Substitutions in a nanobody against a bacterial flavin reductase domain

The target is a bacterial FMN-binding flavin reductase domain protein: MSKNHFDQVDQAEFRQALGHFASGVTVITTQHENQPHGTTVSAFSSLSLNPPLVLVSIDTNATIHDLLIASEVFAVNILAEHAETLSRHFARRIPDKFSGISYTLGKLNVPLLEDAVASLECRLVARYPGGDHSIFVGEVLATRTYPQHQPLLYFRSQYERLHSKTVNLTTDTLSTTRT

The starting nanobody, numbered sequentially like the target, is: QVQLQESGGGLVQAGGSLRLSCAASGSIDNVVSMGWYRQAPGKEREFVAGILSSGYTNYADSVKGRFTISRDNAKNTVYLQMNSLKPEDTAVYYCAVKQVKVINGVQFIRESKRYWGQGTQVTVSS

This is the structural model for those sequences.
């Protein structure tokens, strides 16, 4: 008697359940032989403090998948709230994604998108198989933050923003500190 | 170890064509990319064309539209078809491969190795 047989969960129900984990939005960028590449990724996580590691989950059929292995470097660009269009752009399956896109090169010679709250520059450590995706582990070698920006969020398949703090109207002027 | 044998270089007049070959042998499992680099006298080695194990190809801007990289997996051989050759293409052309270490399906990138061929001379006369 096989008591542990389970039908595979329905893919649509699975994606719906996953969408209830509110997250930021990232664009993973790399440069291979002087050509920039990038893709929008929500499956990002910190992994370790010592050594400083992160992971990203990339579809094995995505163009950037094998480019990451070849370049051995990438950046995690954690998007700012005004970058919804950039997120949609890098999620598309089109060839030259950097035409008309502003970026700088970081310490690892990887593209950094300035419409971000932070960027992490990583050297690739290892690639692990994970079904139809691969887990890429990166060691973080450089970071940049933009403390003036608020994050782009994703929840239930919708882009969201943090709520602004309410200005305290009990002061006599509106020139006091915002929260 | 990976051994690389280039062939197909030579002297050609401007506007002509050459086809370079690079045969890989030895311990060739887990080669993730193969490519061609070139070095002219007094210049640094520069990328020319590459092909990933997935079939993705990439070219230096100076050769786009004139050079074509391809691969024969059965022979573990990469080719560079060089058309419309110019005197500026004169260089020693090197084949290179990158190999990653794989244990139980895990690719360990920090232990990757790059191997180089001995080079083949391409000379384009005006």
């Amino acid at each position: 008697m096989s008591k542990n047989h389970f039908d595979q969960v329905d893919q649509a129900e699975f994606r719906q359940a996953l969408g209830h984990f509110a997250s930021g939005v990232t664009v993973i960028t790399t440069q291979h032989e002087n050509q920039p590449h990038g893709t929008t990724v929500s499956a990002f996580s910190s992994l370790s403090l010592n050594p400083p590691l992160v992971l990203v989950s990339i579809d094995t059929n995505a163009t950037i998948h094998d480019l990451l292995i070849a370049s051995e470097v990438f950046a995690v660009n954690i998007l700012a709230e005004h970058a919804e269009t950039l997120s949609r752009h890098f999620a598309r399956r089109i060839p030259d994604k950097f035409s008309g896109i502003s970026y700088t090169l970081g310490k690892l010679n990887v593209p950094l998108l300035e419409d971000a709250v932070a960027s992490l520059e990583c050297r690739l450590v290892a690639r692990y198989p994970g079904g139809d995706h691969s887990i890429f582990v990166g060691e973080v070698l450089a970071t940049r933050t933009y403390p003036q920006h608020q994050p782009l969020l994703y929840f239930r398949s919708q882009y969201e923003r943090l709520h602004s703090k309410t200005v305290n109207l009990t002061t006599d002027t509106l020139s006091t500190t915002r929260t | 170890q990976v051994q690389l044998q280039e062939s197909g270089g030579g002297l050609v007049q401007a506007g002509g064509s050459l086809r370079l070959s690079c045969a890989a042998s030895g311990s060739i499992d887990n080669v993730v990319s193969m490519g061609w680099y070139r070095q002219a006298p007094g210049k640094e080695r520069e990328f020319v064309a590459g092909i990933l194990s997935s079939g993705y190809t990439n070219y230096a801007d100076s050769v786009k539209g004139r050079f074509t990289i391809s691969r024969d997996n059965a022979k573990n051989t990469v080719y560079l078809q060089m058309n419309s050759l110019k005197p500026e293409d004169t260089a020693v052309y090197y084949c290179a491969v990158k190999q990653v270490k794989v244990i139980n399906g895990v690719q360990f990138i920090r232990e990757s190795k790059r191997y180089w061929g001995q080079g083949t001379q391409v000379t384009v006369s005006s």

All structures and binding outcomes here are computed predictions, and none comes from an assay.

Does binding rise when the starting nanobody takes on p.Leu52Arg, p.Gln107Arg and p.Arg110Trp? No, it is predicted to fall sharply, with no reliable pose. Originally, Leu52 in CDR2 rests against target Asp66 and Leu67, while in CDR3 Gln107 hydrogen-bonds to target Arg127 and Arg110 touches target Val125. An arginine facing Arg127 could be repelled, but the design cannot isolate that effect.

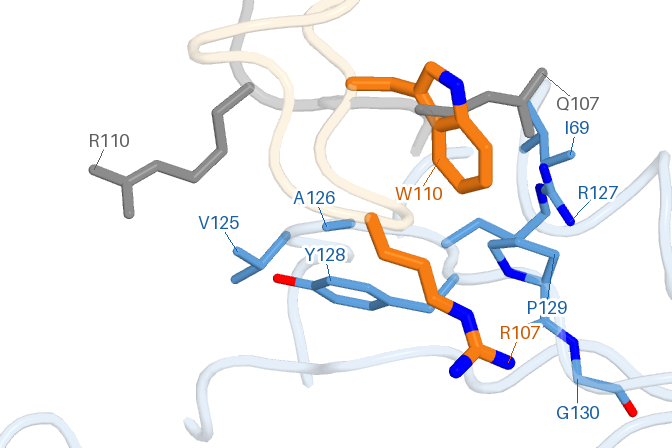
The p.Arg110Trp and p.Gln107Arg variant is laid onto the earlier pose near target Val125 and Arg127, with old side chains gray, new ones orange and target residues blue. Only one of the repeated predictions is pictured each time, with dashes for its possible hydrogen bonds; the text follows the consensus of the predictions, so the two can differ.

Would a design with p.Gln99Val, p.Val100Thr and p.Arg110Pro bind less well than the starting one? No, it is predicted to bind about as well, and is not adopted. Within CDR3, position 99 has no lasting contact either way, and position 100 loses a faint touch on target Ile69. Pro110 still meets target Val125 and removes a positive charge near target Arg123, so arginine seems dispensable here.

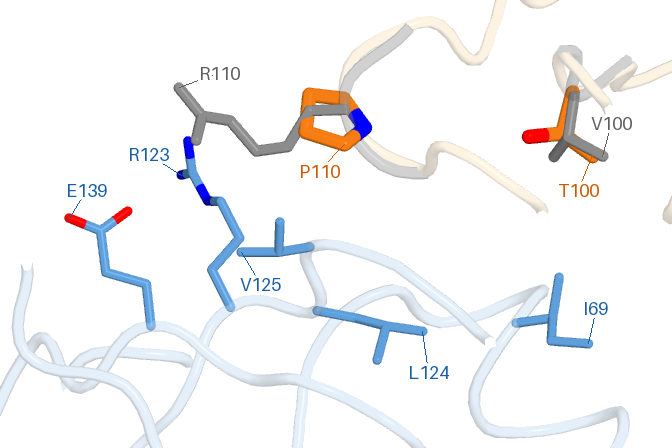
p.Arg110Pro and p.Val100Thr are shown with target Ile69, Arg123 and Val125.

How would binding shift with p.Val32Gly, p.Ser54Ala and p.Phe108Val? It would likely weaken greatly, and the model finds no dependable pose. Glycine removes the CDR1 side chain lying against target Ile69, and alanine removes the CDR2 hydroxyl bonded to target Asp66. Phe108 in CDR3 only grazes target Val125, so the first two losses are the likelier causes.

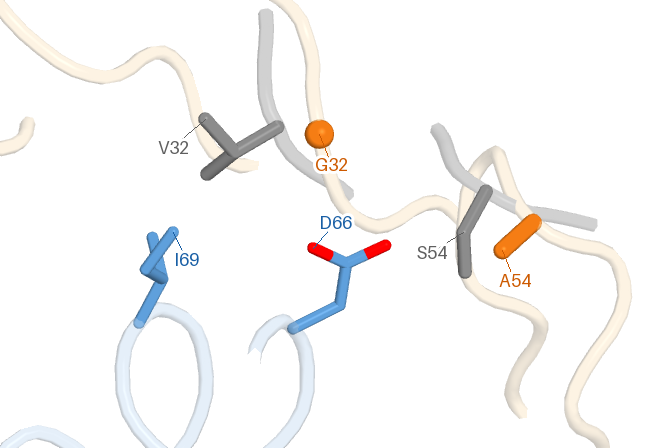
p.Ser54Ala and p.Val32Gly are shown with target Asp66 and Ile69.

Would p.Val100Ala be preferred for engaging the target? No, the starting design is predicted to bind better. Alanine gives up a marginal contact with target Ile69, which binder Gln107 now touches. Hydrogen bonds from binder Gly105 to target Arg127 and from binder Ser112 to target Glu72 also disappear, suggesting that position 100 helps shape CDR3.

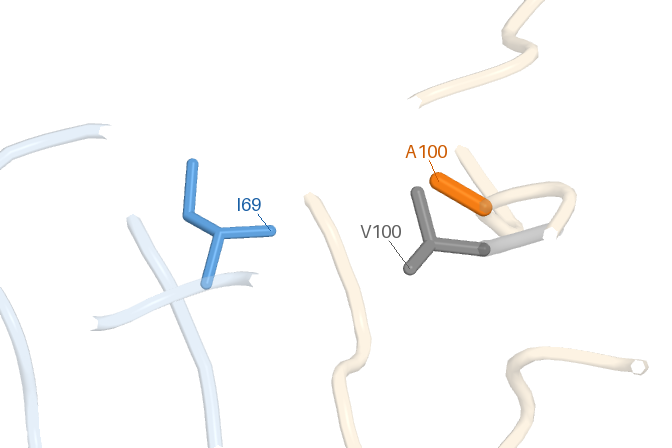
p.Val100Ala is shown with target Ile69.

True or false: p.Leu52Glu, p.Gly105Asn and p.Gln107Arg together make a weaker binder? True, predicted binding is far weaker, without a credible pose. Glu52 would bring negative charge to where leucine meets target Asp66, and Arg107 positive charge to target Arg127. Asn105 replaces a CDR3 glycine whose backbone bonds to that same arginine. Repulsion is plausible, though no single substitution can be blamed.

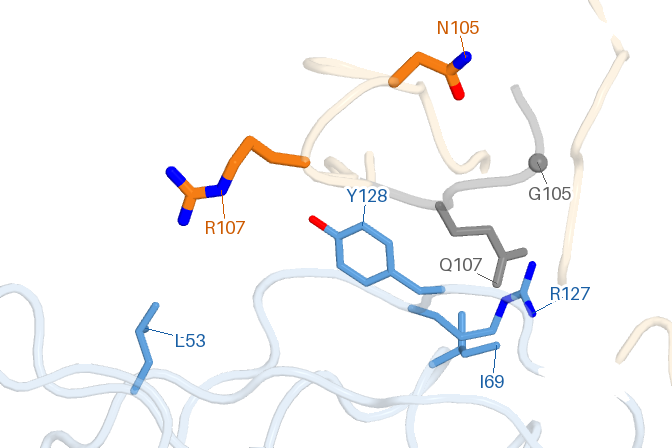
The p.Gln107Arg and p.Gly105Asn variant is laid onto the earlier pose near target Arg127 and Tyr128.

Does binding rise after p.Ser54Asn, p.Gly105Lys and p.Arg110Glu? No, it drops steeply in the prediction, and the pose is uncertain. Glu110 might complement target Arg123, but Lys105 puts a positive charge near target Arg127, and Asn54 enlarges the serine that bonds to target Asp66. Their separate effects cannot be read.

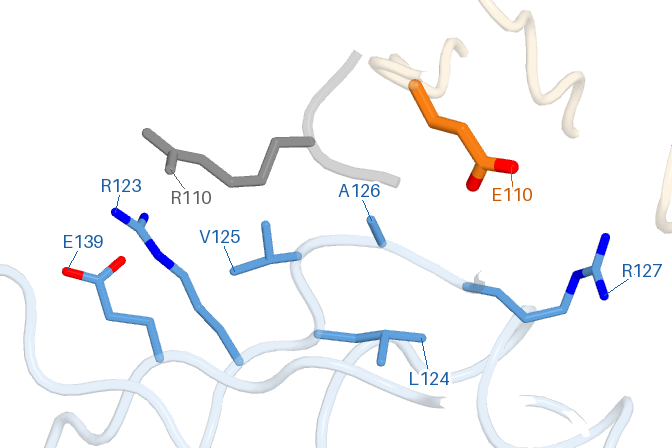
The variant carrying p.Arg110Glu is laid onto the earlier pose near target Arg123, Val125 and Glu139.

Would a design with p.Val106Gln, p.Ile109Met and p.Arg110Gln bind less well? Yes, it is expected to bind far less well, and no trustworthy pose emerges. In the starting CDR3, Val106 lies against target Tyr128, Ile109 fits against target Glu72, Leu124, Val125 and Ala126, and Arg110 touches Val125. Trading compact hydrophobic side chains at 106 and 109 for longer, flexible ones may spoil the fit along this target strand.

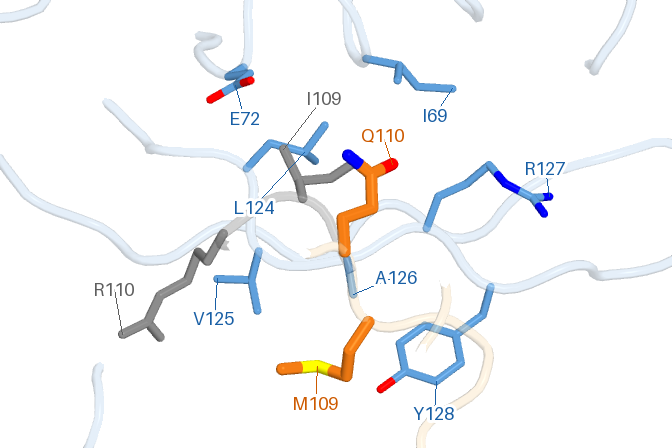
The p.Ile109Met and p.Arg110Gln variant is laid onto the earlier pose near target Glu72, Leu124, Val125 and Ala126.

How would binding shift with p.Ser54Asn alone? It would likely weaken. Asparagine retains serine's hydrogen bond and packing with target Asp66, while binder Ser53 gains a bond to Asp66 and binder Ile109 reaches target Ile69. These contacts do not explain the decline, although the larger amide may fit less comfortably.

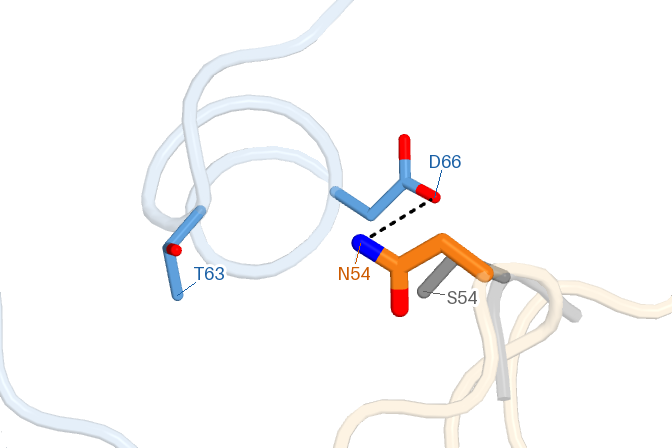
p.Ser54Asn is shown with target Thr63 and Asp66.

Would a design with p.Ser54Val, p.Tyr56Phe and p.Gly105Leu be preferred? No, the starting design is predicted to bind far better, and the variant has no reliable pose. CDR2 loses the Ser54 hydroxyl that bonds to target Asp66 and the Tyr56 hydroxyl that bonds to target His37. Leucine also adds bulk where Gly105 meets target Arg127. Any of these could contribute.

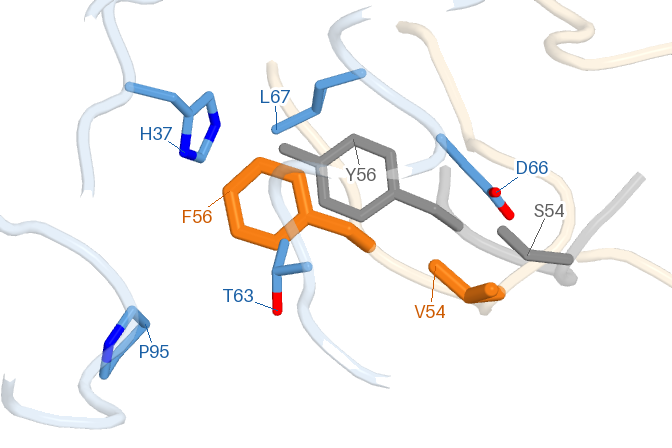
p.Tyr56Phe and p.Ser54Val are shown with target His37, Thr63, Asp66 and Leu67.

True or false: p.Gln107Asp makes a weaker binder? False, it is predicted to make a stronger one, which becomes the best design so far. Aspartate keeps the packing and backbone hydrogen bond with target Arg127, and replaces glutamine's neutral side-chain bond with a salt bridge. Charge complementarity probably explains the gain, and fits the poor showing of both designs with arginine here.

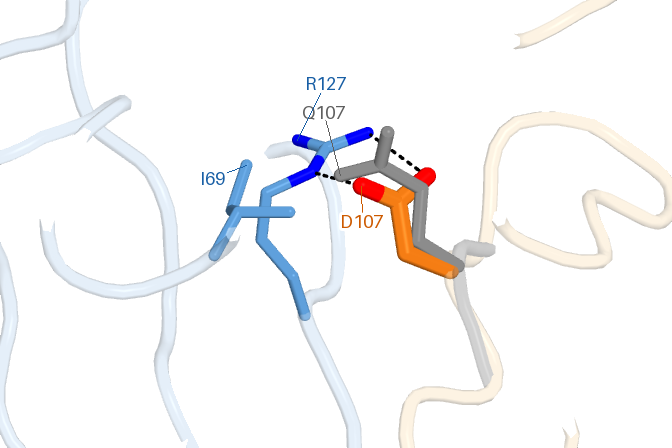
p.Gln107Asp is shown with target Ile69 and Arg127.

Does binding rise when p.Leu52Tyr, p.Ser54Thr and p.Tyr56Thr are added to the Asp107 design? No, predicted binding falls. Tyr52 keeps leucine's contacts, bonds to target His32 and reaches target Ala70, while Thr54 hydrogen-bonds to target Asp66. But Thr56 merely brushes the target, giving up tyrosine's bond to target His37 and its packing on target His37, Thr63 and Leu67. Losing that ring may outweigh the additions.

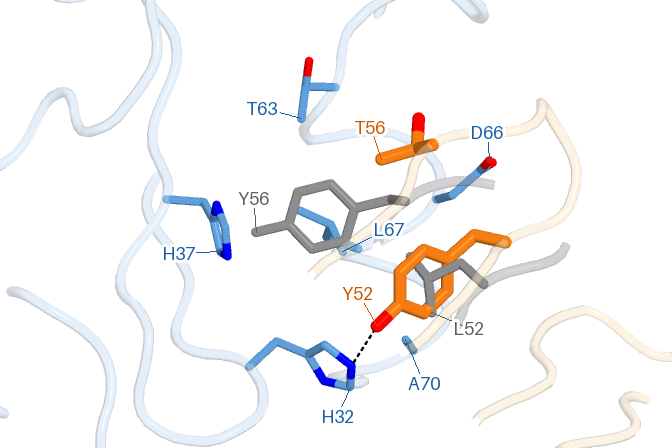
p.Leu52Tyr and p.Tyr56Thr are shown with target His32, His37, Asp66 and Leu67.

Would adding p.Ser53Arg, p.Phe108Ile and p.Arg110Thr give poorer binding than the best design so far? No, binding is predicted to improve, and all three are carried forward. In CDR2, Arg53 turns a glancing contact with target Asp66 into a salt bridge. Thr110 stays against target Val125 without bringing a like charge to target Arg123, and Ile108, like phenylalanine, only skims Val125. Binder Arg114 also pairs with target Glu33. Better charge matching is a reasonable explanation, but the credit belongs to the set.

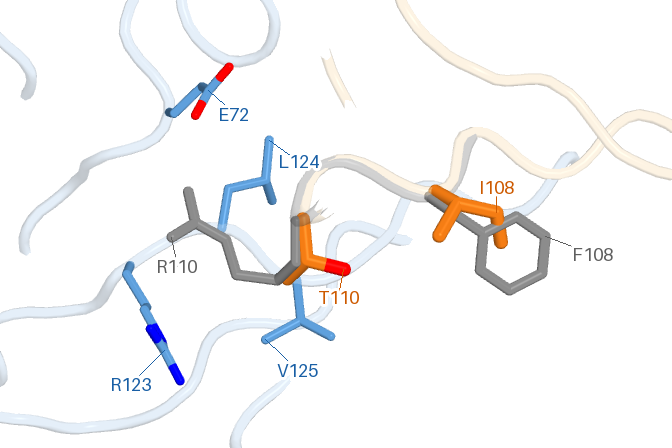
p.Arg110Thr and p.Phe108Ile are shown with target Arg123 and Val125.

How would binding shift if this design took on p.Asn58Arg? It would likely weaken. Asn58 in CDR2 rests against target Gln35, whereas arginine touches and hydrogen-bonds to target His32, and the backbone of binder Tyr59 bonds to Gln35. The new bonds bring no net benefit, and the contacts leave the reason unclear.

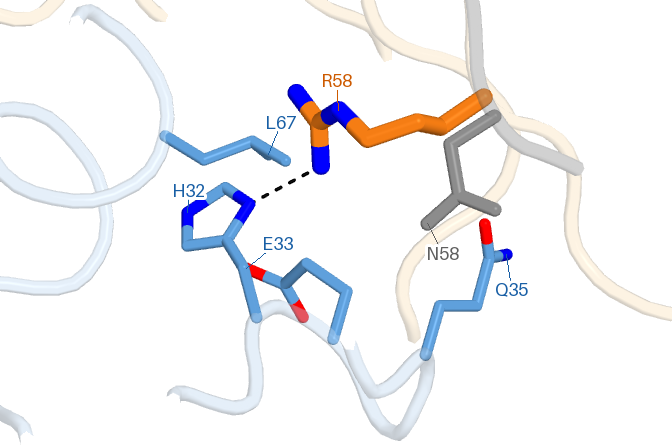
p.Asn58Arg is shown with target His32, Glu33 and Gln35.

Would p.Lys101Arg be preferred over the best design so far? No, neither is predicted to bind better, so lysine stays. Both residues are positive, and neither holds a steady target contact from this CDR3 position. The salt bridge between binder Arg114 and target Glu33 disappears, apparently at little cost.

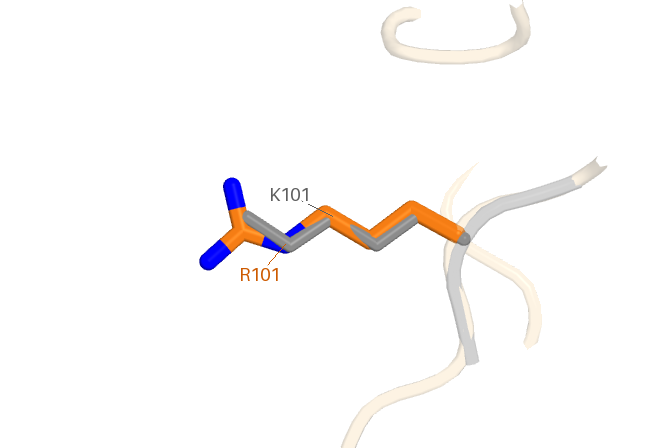
p.Lys101Arg is shown with no target residue close enough to be drawn.

True or false: p.Gly105Arg makes a weaker binder? False, predicted binding barely shifts, and glycine is retained. Arginine preserves the backbone bond to target Arg127 and adds packing on target Pro129, while binder Lys98 stops packing on target Ala70. The position can evidently hold a long, positive side chain, which makes Lys105 a less likely culprit in the earlier combination.

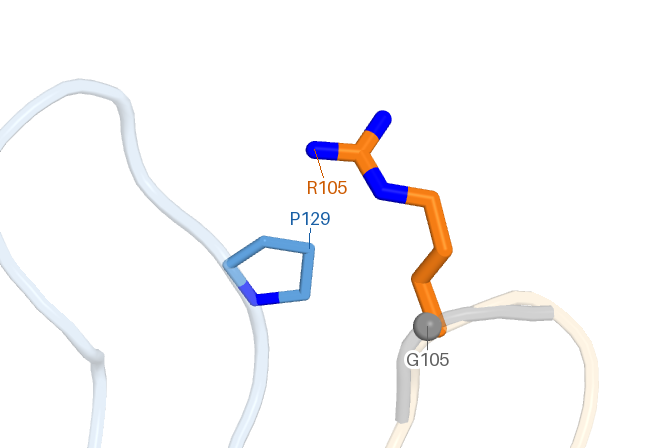
p.Gly105Arg is shown with target Pro129.

Does binding rise after p.Gly105Val? No, it is predicted to fall a long way. Like arginine, valine keeps the bond to target Arg127, touches target Pro129 and costs binder Lys98 its packing on target Ala70, so contacts cannot explain the difference. Valine branches right next to the backbone and may resist a loop conformation that glycine and arginine can adopt.

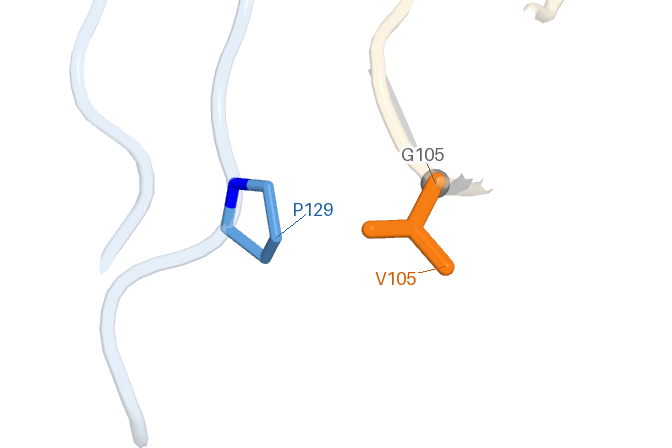
p.Gly105Val is shown with target Pro129.

Would p.Val32Ile bind less well than the best design so far? No, it is predicted to bind better, and is carried forward. Valine touches target Ile69, while isoleucine, one carbon larger, also reaches target Asp66 and Ala70. Fuller coverage of this helix seems to outweigh losses elsewhere: binder Tyr37 and Lys98 no longer pack on target Glu33 and Ala70, respectively, and binder Ser112 loses its bond to target Glu72.

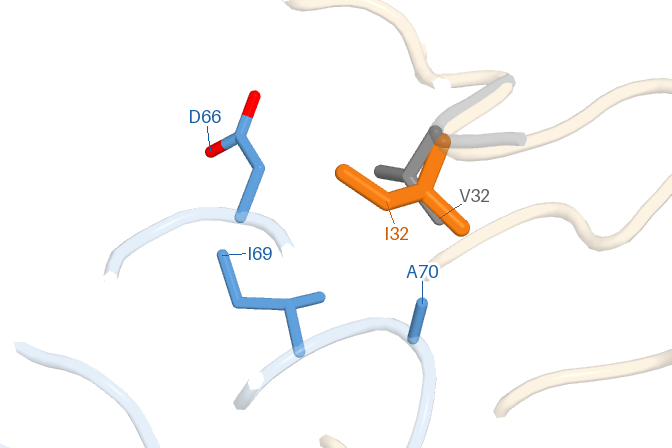
p.Val32Ile is shown with target Asp66, Ile69 and Ala70.

How would binding shift if the Ile32 design took on p.Val106Leu? It would likely weaken greatly. Leucine lies against target Tyr128 just as valine does. Binder Ile32 loses target Ala70, while binder Tyr37 and Ile109 gain packing on target Glu33 and Ile69, respectively. These modest changes do not account for so large a drop, but valine's shorter, branched shape may better suit this stretch of CDR3.

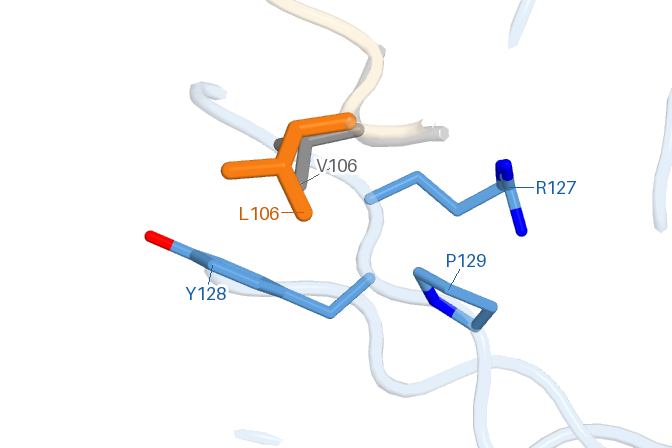
p.Val106Leu is shown with target Arg127, Tyr128 and Pro129.

The best design overall carries p.Val32Ile, p.Ser53Arg, p.Gln107Asp, p.Phe108Ile and p.Arg110Thr. It has a confidently modelled interface and is predicted to bind far better than the starting nanobody. Its sequence is: QVQLQESGGGLVQAGGSLRLSCAASGSIDNVISMGWYRQAPGKEREFVAGILRSGYTNYADSVKGRFTISRDNAKNTVYLQMNSLKPEDTAVYYCAVKQVKVINGVDIITESKRYWGQGTQVTVSS

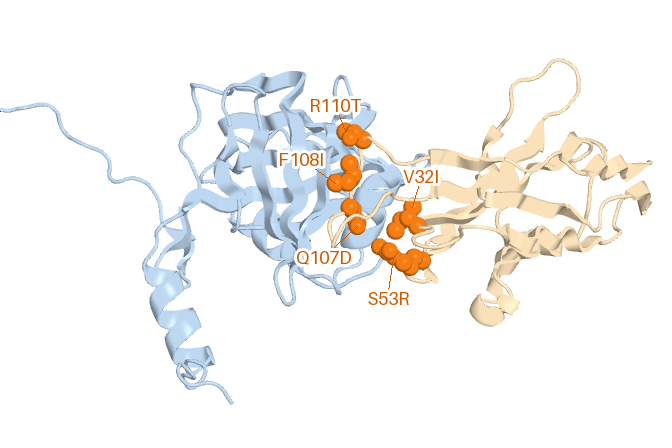
The whole final complex is shown with the target pale blue, the binder pale orange and the side chains that differ from the start as orange spheres.

Along the target strand from Leu124 to Tyr128, the predictions favor a CDR3 that makes backbone hydrogen bonds through Gly105, Asp107 and Ile109. They favor a negative side chain at binder position 107 facing target Arg127, compact hydrophobic residues at 106 and 109, and, less certainly, a neutral residue at 110 near target Arg123.

At the target helix bearing Asp66, Leu67, Ile69 and Ala70, they favor hydrophobic packing from binder Ile32 and Leu52, a small serine at 54 and probably a positive residue at 53. Binder Tyr56 supplies a ring and hydroxyl for target His37, and Asn58 bonds to the backbone of target Glu33. Binder Lys98 pairs with target Glu72, and framework Tyr37 and Phe47 meet Glu33, though these three positions are never varied.

The predictions argue most strongly against valine at binder position 105 and leucine at 106, and also against asparagine at 54, arginine at 58 and alanine at 100. On evidence from combined substitutions only, they also disfavor like charges facing target Asp66 or Arg127, and stripping the hydroxyls from binder Ser54 and Tyr56.